# Designing an antibody Fv against UPF0250 protein Alvin_2866

The target is the bacterial UPF0250 protein Alvin_2866: MSDQTETLMTFPCRFAVKAMGPAGRGLEAVVVEIVSRHAEGVDETAISVRESRGGKWIAVTLTFEAHSKPQLDAIYQELSAHELVAWAL

The starting Fv, our first template, is numbered sequentially along each chain: VH: QVQLQQPGSELVRPGASVKLSCKASGYTLTGKEIHWVKQRPGQGLEWIGNIKSIDGETNYNEKFKRKATLTVDTSSNTAYMELSSLTSEDSAVYFCTVRSLEYWGQGTSVTVSS VL: DVVMTQTPLSLPVSLGDQASISCRSSQSLVDSDGSNRLHWYLQKPGQSPKLLIYKVSIRASGVPDRFSGSGSGTDFTLKISRVEAEDLGVYFCSQDLTDPITFGGGTKLEIK

Predicted starting complex, target first:
């Protein structure tokens, strides 16, 4: 069977950041704030929230326009440092 | 910067238990998800499970549910995994890892020997 | 469990060669946000695995641009454009879309 089509990430691109953390603790706002410190024109309505089994945990996804690798690295570093973020990817 | 410090090796007898430690520095385990991974010599990687430090909630690979018990002590910034009823199949290197499996400890080599 | 199948198991190369490693998953790795939850690790002899590429194509911090990843759904490829001595070791793909997290069996990149 054939090789797949190669896909390269080039900037700018639409990028989805996902962060997991406790429900009801304001994780949504934390994600928007952190991303907005590093990206312009962040649309807060481009956020989605999914509950984990039991509703205790949420996954927050924010899609934004990413412009560079250092920008992504800075976002992930701030997310990983925040105590409400159990993981981000 | 981020370091996950694990003891280098453990020699244990069949049927015994061992508690492996994973001490973080440059990274605070409070609020975080800590994962453990097994690697047998010359073999691939097997995910054991994770623990959420905020409330101690665990999620185990079914293969390890009756083998491993995960705990975390946020005051000492240390995660633990206890392996019970050890057999030769448990001889392996065990890694702790954080931040969506980005940062890994150096691993503890567990040898189960009669 | 999602089975991750890597080929080849061993990949002998000369320094400066291009290398290509394939990973196939038994299920789609497409997440609800459209991204693919497929990651690549390099484990050098005597070391722990190190994240190389996450979400198919994004290089981890400090990873040289000679490493690139591609693919979608169930079929993924890691390429090294010019192999250097520091690139030798075992490469693993992994998925974290569905628990349990699973890894490919590894591809050993070694000198001919």
């Amino acid at each position: 069977m054939s090789d797949q089509t190669e896909t390269l990430m080039t900037f700018p691109c639409r990028f989805a950041v996902k962060a997991m953390g406790p429900a009801g603790r304001g994780l949504e706002a934390v994600v928007v704030e952190i991303v907005s410190r590093h990206a312009e024109g962040v649309d807060e309505t481009a956020i989605s929230v999914r509950e984990s089994r039991g509703g205790k945990w949420i996954a927050v996804t924010l899609t934004f326009e990413a412009h560079s690798k250092p920008q992504l690295d800075a976002i992930y570093q701030e997310l990983s440092a925040h105590e409400l973020v159990a993981w981000a990817l | 910067q981020v370091q996950l410090q694990q003891p280098g090796s453990e020699l244990v007898r069949p049927g015994a238990s061992v508690k492996l430690s994973c001490k973080a520095s440059g990274y605070t385990l409070t609020g975080k998800e800590i994962h453990w991974v097994k690697q047998r010599p010359g073999q691939g990687l097997e995910w054991i499970g994770n623990i959420k430090s905020i409330d101690g909630e665990t999620n185990y690979n079914e293969k390890f549910k009756r083998k491993a018990t995960l705990t975390v002590d946020t005051s000492s910034n240390t995660a633990y995994m206890e392996l019970s009823s050890l057999t030769s199949e448990d001889s392996a290197v065990y890694f702790c890892t954080v931040r969506s499996l980005e940062y890994w400890g150096q691993g503890t080599s567990v040898t189960v020997s009669s | 469990d999602v089975v991750m199948t890597q080929t080849p198991l061993s990949l002998p190369v000369s320094l400066g060669d291009q290398a290509s490693i394939s990973c196939r998953s038994s299920q789609s790795l497409v997440d609800s946000d459209g991204s693919n939850r497929l990651h690549w690790y390099l484990q050098k002899p005597g070391q722990s695995p190190k994240l190389l590429i996450y979400k198919v194509s994004i290089r981890a911090s400090g990873v040289p641009d000679r490493f690139s990843g591609s693919g979608s759904g169930t079929d993924f490829t890691l390429k090294i454009s010019r192999v250097e001595a520091e690139d030798l070791g075992v490469y693993f793909c992994s998925q974290d879309l569905t628990d349990p997290i699973t890894f490919g069996g590894g591809t050993k990149l070694e000198i001919k």

All structures and outcomes here are computed rather than measured, so real binding may differ.

## Step 1: Light-chain Y to E at position 54

Problem: Light-chain Y54, a framework residue, rests against target Y76 and L89. Assume it becomes E. Is binding predicted to drop?

Solution: Yes, sharply. No reliable binding pose emerges. A charged carboxylate is probably a poor substitute for an aromatic ring on this hydrophobic patch.

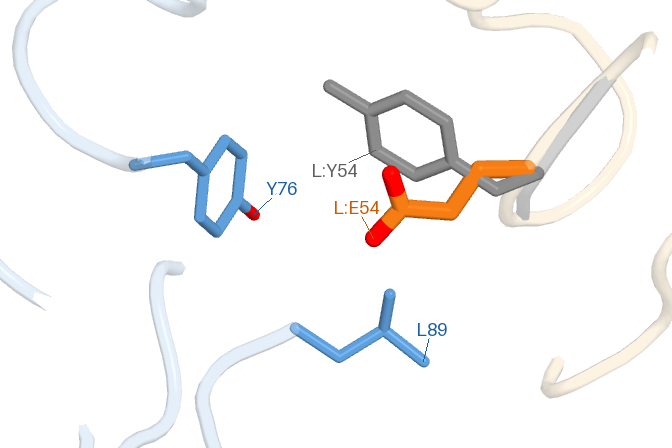
Light-chain Y (gray) to E (orange) at position 54, overlaid on the template pose, with target Y76 and L89 in blue. Dashes in these pictures mark polar contacts in a single prediction; the text goes by what most predictions agree on, which may be fewer bonds.

## Step 2: Heavy-chain G to E at position 31

Problem: Heavy-chain G31 in CDR-H1 grazes target E83, V85 and A86. Would the Fv bind better or worse with E here?

Solution: Much worse, the prediction says, and the Fv has no clear placement. The added side chain may crowd the loop or repel target E83.

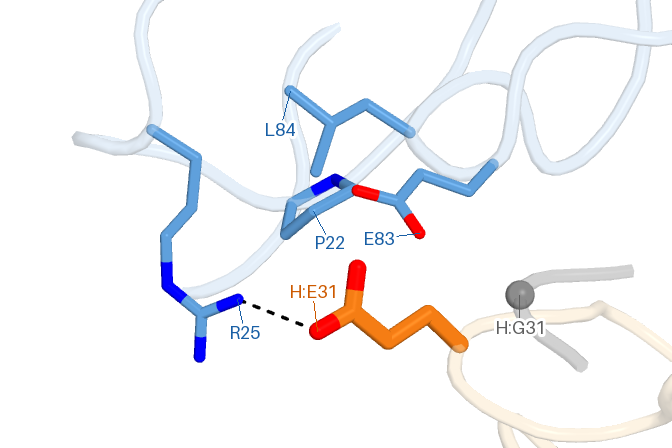
Heavy-chain G to E at position 31, with target P22, R25, E83 and L84.

## Step 3: Light-chain D to I at position 33

Problem: Light-chain D33 in CDR-L1 lies against target A16. Is the I variant predicted to be better, worse or tied?

Solution: Far worse, with no dependable pose. Although target A16 is nonpolar, the site may need the small size or negative charge of D.

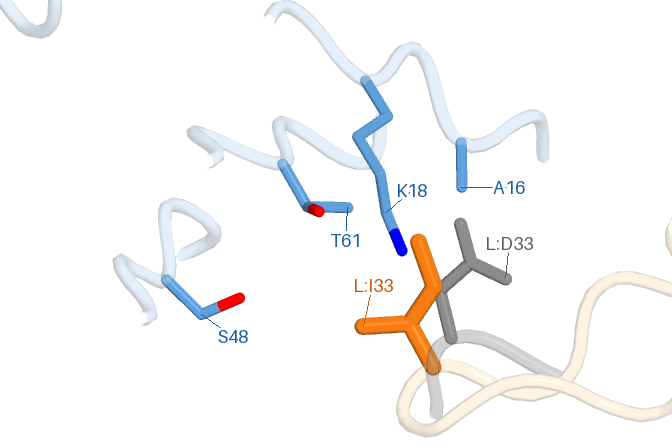
Light-chain D to I at position 33, overlaid near target A16, K18 and T61.

## Step 4: Heavy-chain E to K at position 33

Problem: Heavy-chain E33 in CDR-H1 nestles against target A86 and W87, with a backbone-to-backbone hydrogen bond to A86 and another hydrogen bond to W87. What is the predicted verdict on K?

Solution: Highly detrimental, leaving the complex uncertain. K offers the same backbone, so its longer, positive side chain is the likely trouble beside this target strand.

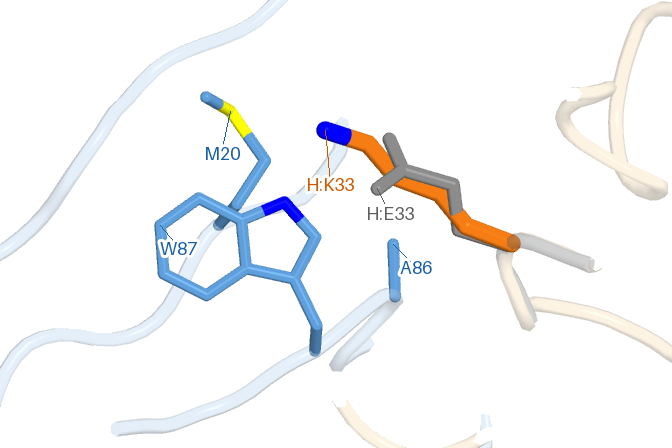
Heavy-chain E to K at position 33, overlaid near target M20, A86 and W87.

## Step 5: Light-chain R to E at position 59

Problem: Light-chain R59 in CDR-L2 hydrogen-bonds through its backbone to target K69. Does the E variant lose affinity?

Solution: No, it is predicted to gain affinity, and it becomes the template. The backbone bond persists, while light-chain S32 eases off target R50 and light-chain S70 off target T7. No new salt bridge appears, but swapping a positive charge for a negative one near target K69 plausibly improves the electrostatics.

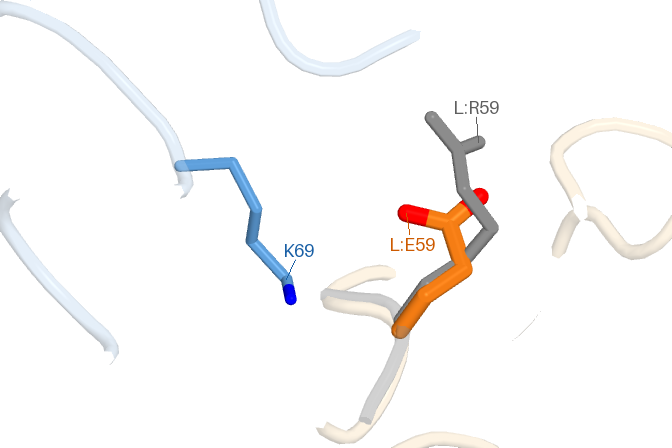
Light-chain R to E at position 59, with target K69.

## Step 6: Heavy-chain K to S at position 32

Problem: Heavy-chain K32 in CDR-H1 hydrogen-bonds to the backbone of target S80, H82 and V85. Will S let the Fv engage more strongly?

Solution: No, predicted binding is far weaker, and no convincing pose is found. S is probably too short to reach these carbonyls at the end of a target helix.

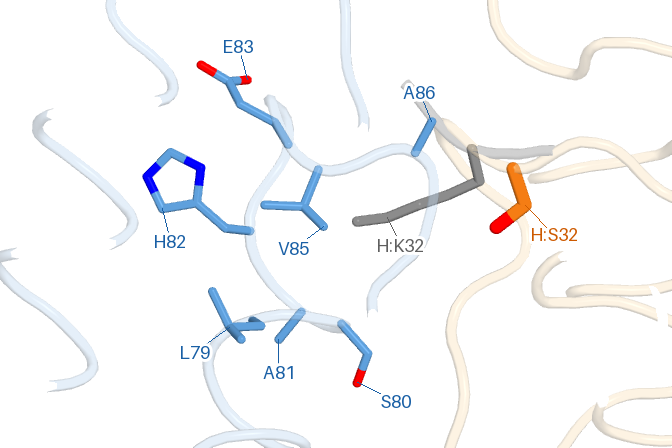
Heavy-chain K to S at position 32, with target S80, H82 and V85.

## Step 7: Light-chain D to E at position 96

Problem: Light-chain D96 in CDR-L3 only brushes target L89. Suppose E replaces it. Is binding predicted to drop?

Solution: No, it is predicted to rise, and the mutation joins the template. Light-chain E96 lightly touches target W87 and L89, and light-chain H39 settles against L89. The extra methylene may help neighboring residues fit while keeping the charge, though such light contacts explain little.

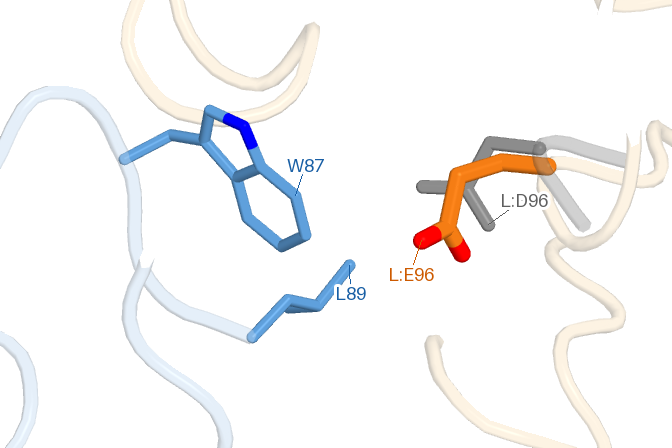
Light-chain D to E at position 96, with target W87 and L89.

## Step 8: Light-chain S to L at position 32

Problem: Light-chain S32 in CDR-L1 makes marginal contact with target R50. Would binding be better or worse with L?

Solution: It is expected to be much worse, and the pose becomes unreliable. The faint original contact does not explain this, but a bulky nonpolar group may sit badly beside target R50.

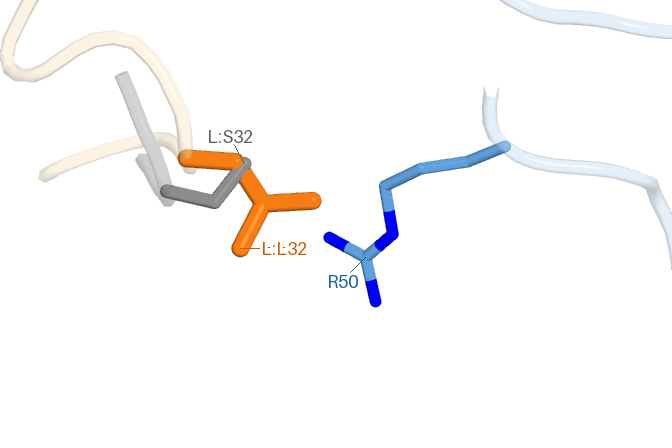
Light-chain S to L at position 32, overlaid near target R50.

## Step 9: Heavy-chain K to H at position 52

Problem: Heavy-chain K52 in CDR-H2 leans on target W57. Which tag fits the prediction for H: better, worse or tie?

Solution: Worse. Heavy-chain H52 still meets target W57 and adds packing and a hydrogen bond with target R53, so the contacts do not account for the loss. A long, positive K may suit the aromatic ring better.

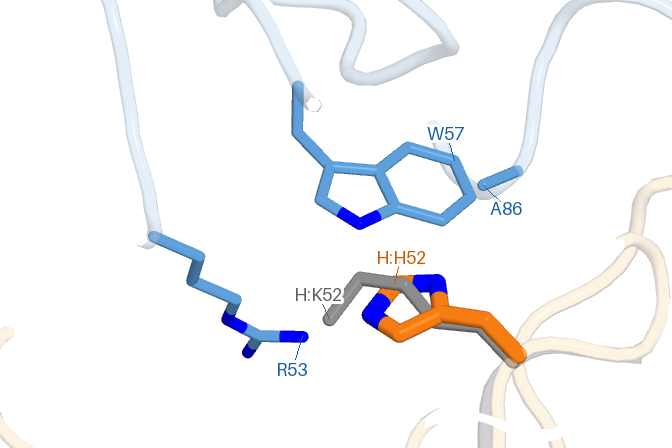
Heavy-chain K to H at position 52, with target R53, W57 and A86.

## Step 10: Light-chain D to H at position 33

Problem: Light-chain D33 now sits against both A16 and T61 of the target. What is the predicted verdict on H?

Solution: Strongly detrimental, with no trustworthy pose. Like I, H is larger than D and lacks its negative charge, and either difference could matter near target K18.

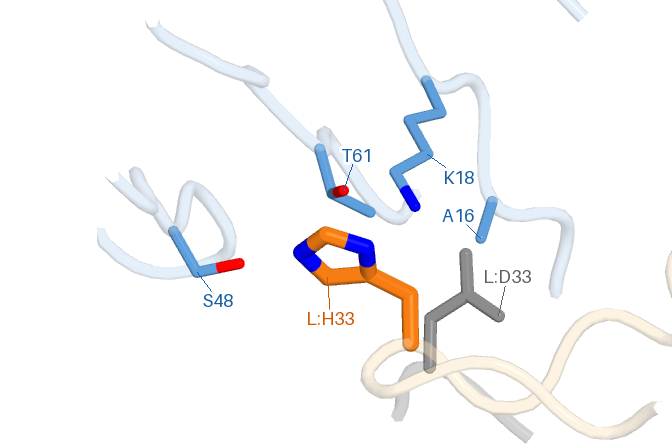
Light-chain D to H at position 33, overlaid near target A16, K18 and T61.

## Step 11: Light-chain D to Y at position 31

Problem: Light-chain D31 in CDR-L1 forms a salt bridge with target K18. Does the Y variant lose affinity?

Solution: Yes, predicted affinity falls steeply, and the docking is uncertain. The likely cause is that a bulky, neutral ring cannot replace the charge pair.

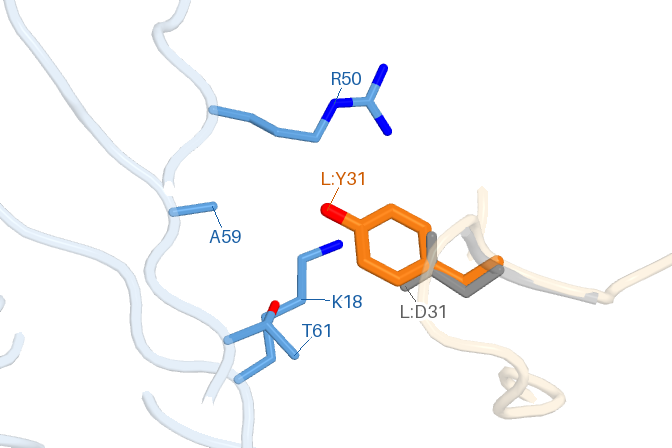
Light-chain D to Y at position 31, overlaid near target K18 and R50.

## Step 12: Heavy-chain R to N at position 99

Problem: Heavy-chain R99 in CDR-H3 hydrogen-bonds to the backbone of target Y76 and rests on S80. Will N make the Fv engage more strongly?

Solution: No, about as strongly in the prediction, so the template keeps R. Heavy-chain N99 instead contacts target W87 and bonds to the A88 backbone. Light-chain S32 regains packing with target R50, and light-chain R37 bonds to the target L89 backbone, while light-chain H39 and K55 lose packing with target L89 and F15, respectively. Gains and losses seem to cancel.

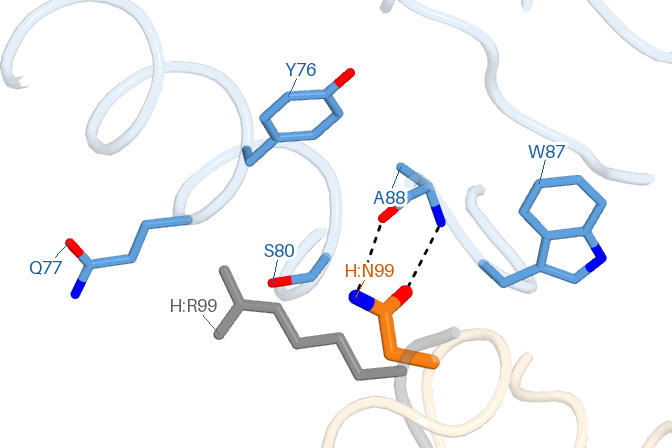
Heavy-chain R to N at position 99, with target Y76, S80, W87 and A88.

## Step 13: Light-chain S to R at position 61

Problem: Light-chain S61 in CDR-L2 skims target K69 and D73. Assume R is introduced. Is binding predicted to drop?

Solution: Yes, greatly. Light-chain R61 also grazes target Q77, but the pose shifts and light-chain K55 loses its packing against target F15. Added bulk, or positive charge near target K69, may displace the Fv.

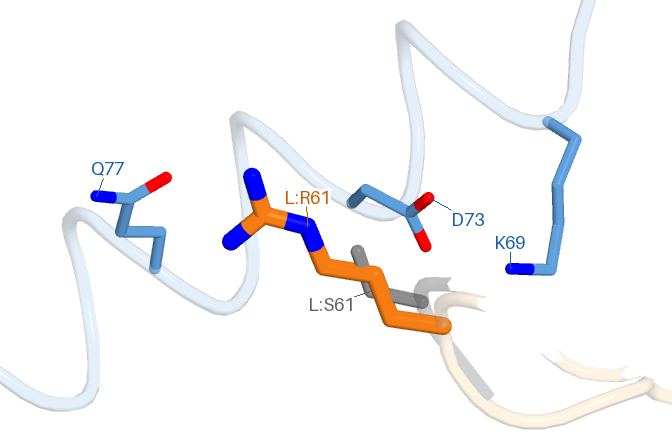
Light-chain S to R at position 61, with target K69, D73 and Q77.

## Step 14: Heavy-chain K to W at position 32

Problem: Heavy-chain K32 bonds to the target backbone at S80, H82 and V85. Would the Fv bind better or worse with W?

Solution: Far worse, by prediction, and no pose is well supported. A rigid indole presumably cannot serve these carbonyls as a compact ammonium group does.

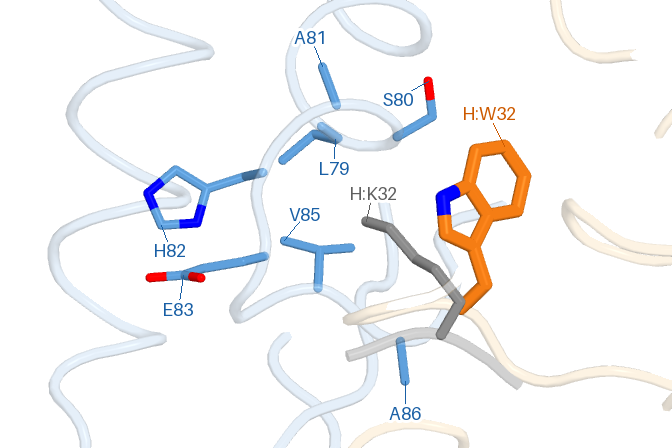
Heavy-chain K to W at position 32, overlaid near target S80, H82 and V85.

## Step 15: Heavy-chain K to R at position 32

Problem: Heavy-chain K32, with those same backbone partners, now becomes R. Should the prediction be tagged better, worse or tie?

Solution: Much worse, again without a reliable pose. Positive charge alone appears insufficient, and the broad, flat guanidinium may not fit where the tip of K does.

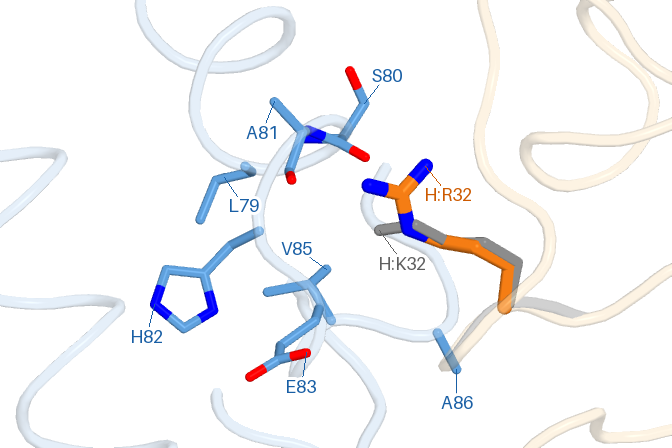
Heavy-chain K to R at position 32, overlaid near target S80, H82 and V85.

## Step 16: Heavy-chain D to Y at position 55

Problem: Heavy-chain D55 in CDR-H2 makes a salt bridge with target K56. What is the predicted verdict on Y?

Solution: Severely detrimental, and the Fv cannot be placed with confidence. Lost charge or added bulk could each be responsible.

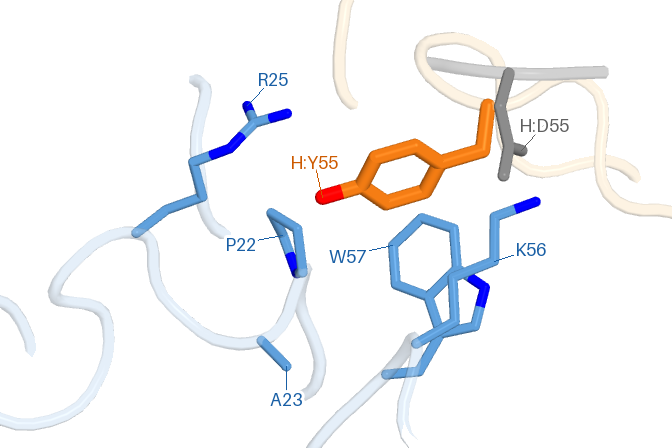
Heavy-chain D to Y at position 55, overlaid near target R25, K56 and W57.

## Step 17: Light-chain D to K at position 31

Problem: Light-chain D31 pairs with target K18. Does the K variant lose affinity?

Solution: Yes, the computed loss is large, and no credible pose remains. Attraction probably turns into repulsion, and the result with Y also points to a need for the acid.

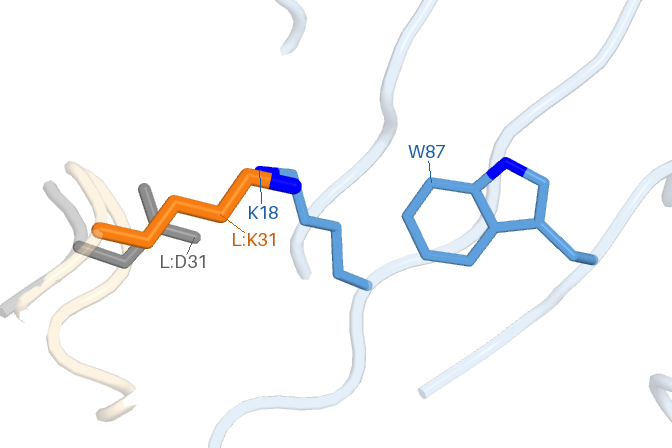
Light-chain D to K at position 31, overlaid near target K18 and W87.

## Step 18: Heavy-chain D to N at position 55

Problem: Heavy-chain D55 pairs with target K56. Will N let the Fv engage more strongly?

Solution: No, it is expected to engage far less strongly, and the pose is in doubt. N has nearly the shape of D, which suggests that lost charge is the fault it shares with Y.

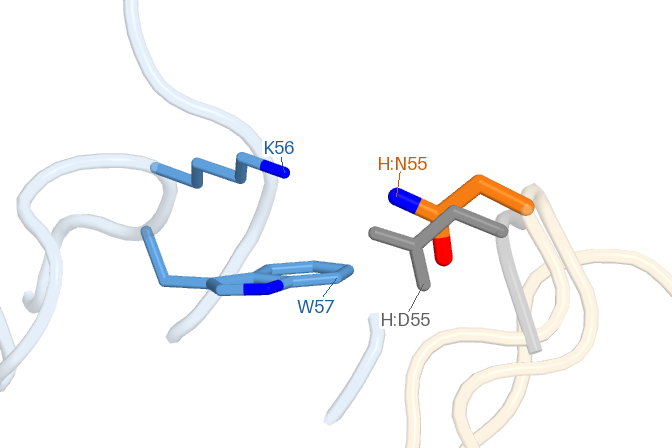
Heavy-chain D to N at position 55, with target K56 and W57.

## The resulting design

The best design carries two light-chain mutations, R to E at position 59 and D to E at position 96. It has a confidently modelled interface and is predicted to bind better than the starting Fv.

Its sequence is: VH: QVQLQQPGSELVRPGASVKLSCKASGYTLTGKEIHWVKQRPGQGLEWIGNIKSIDGETNYNEKFKRKATLTVDTSSNTAYMELSSLTSEDSAVYFCTVRSLEYWGQGTSVTVSS VL: DVVMTQTPLSLPVSLGDQASISCRSSQSLVDSDGSNRLHWYLQKPGQSPKLLIYKVSIEASGVPDRFSGSGSGTDFTLKISRVEAEDLGVYFCSQELTDPITFGGGTKLEIK

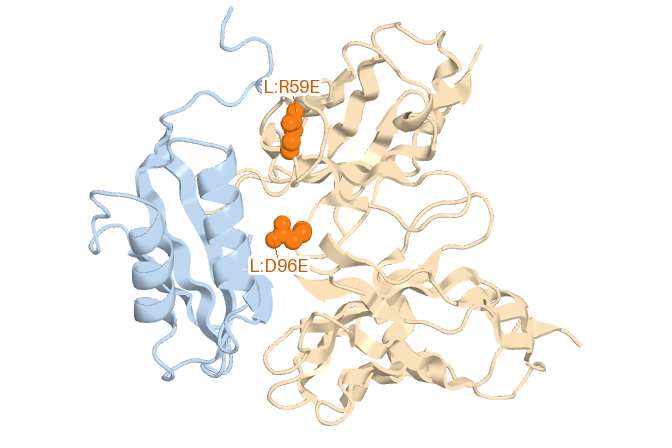
The final complex, with the target pale blue, the Fv pale orange and the mutated side chains as orange spheres.

## What this target wants from a binder

On the heavy chain, the predictions favor K32 for the target backbone at S80, H82 and V85, E33 beside target A86 and W87, K52 on target W57, and acidic D55 opposite target K56.

On the light chain, they favor acidic D31 opposite target K18, small polar S32 and D33 next to it, and aromatic Y54 on target Y76 and L89. E is preferred at light-chain position 59, near target K69, and at position 96, near target W87 and L89. Heavy-chain position 99 accepts either R or N.

The predictions argue against removing the salt-bridging acids, or putting large side chains at heavy-chain G31 or light-chain S32 and S61. Even conservative mutations, such as heavy-chain K to R at position 32 or D to N at position 55, are expected to be very costly.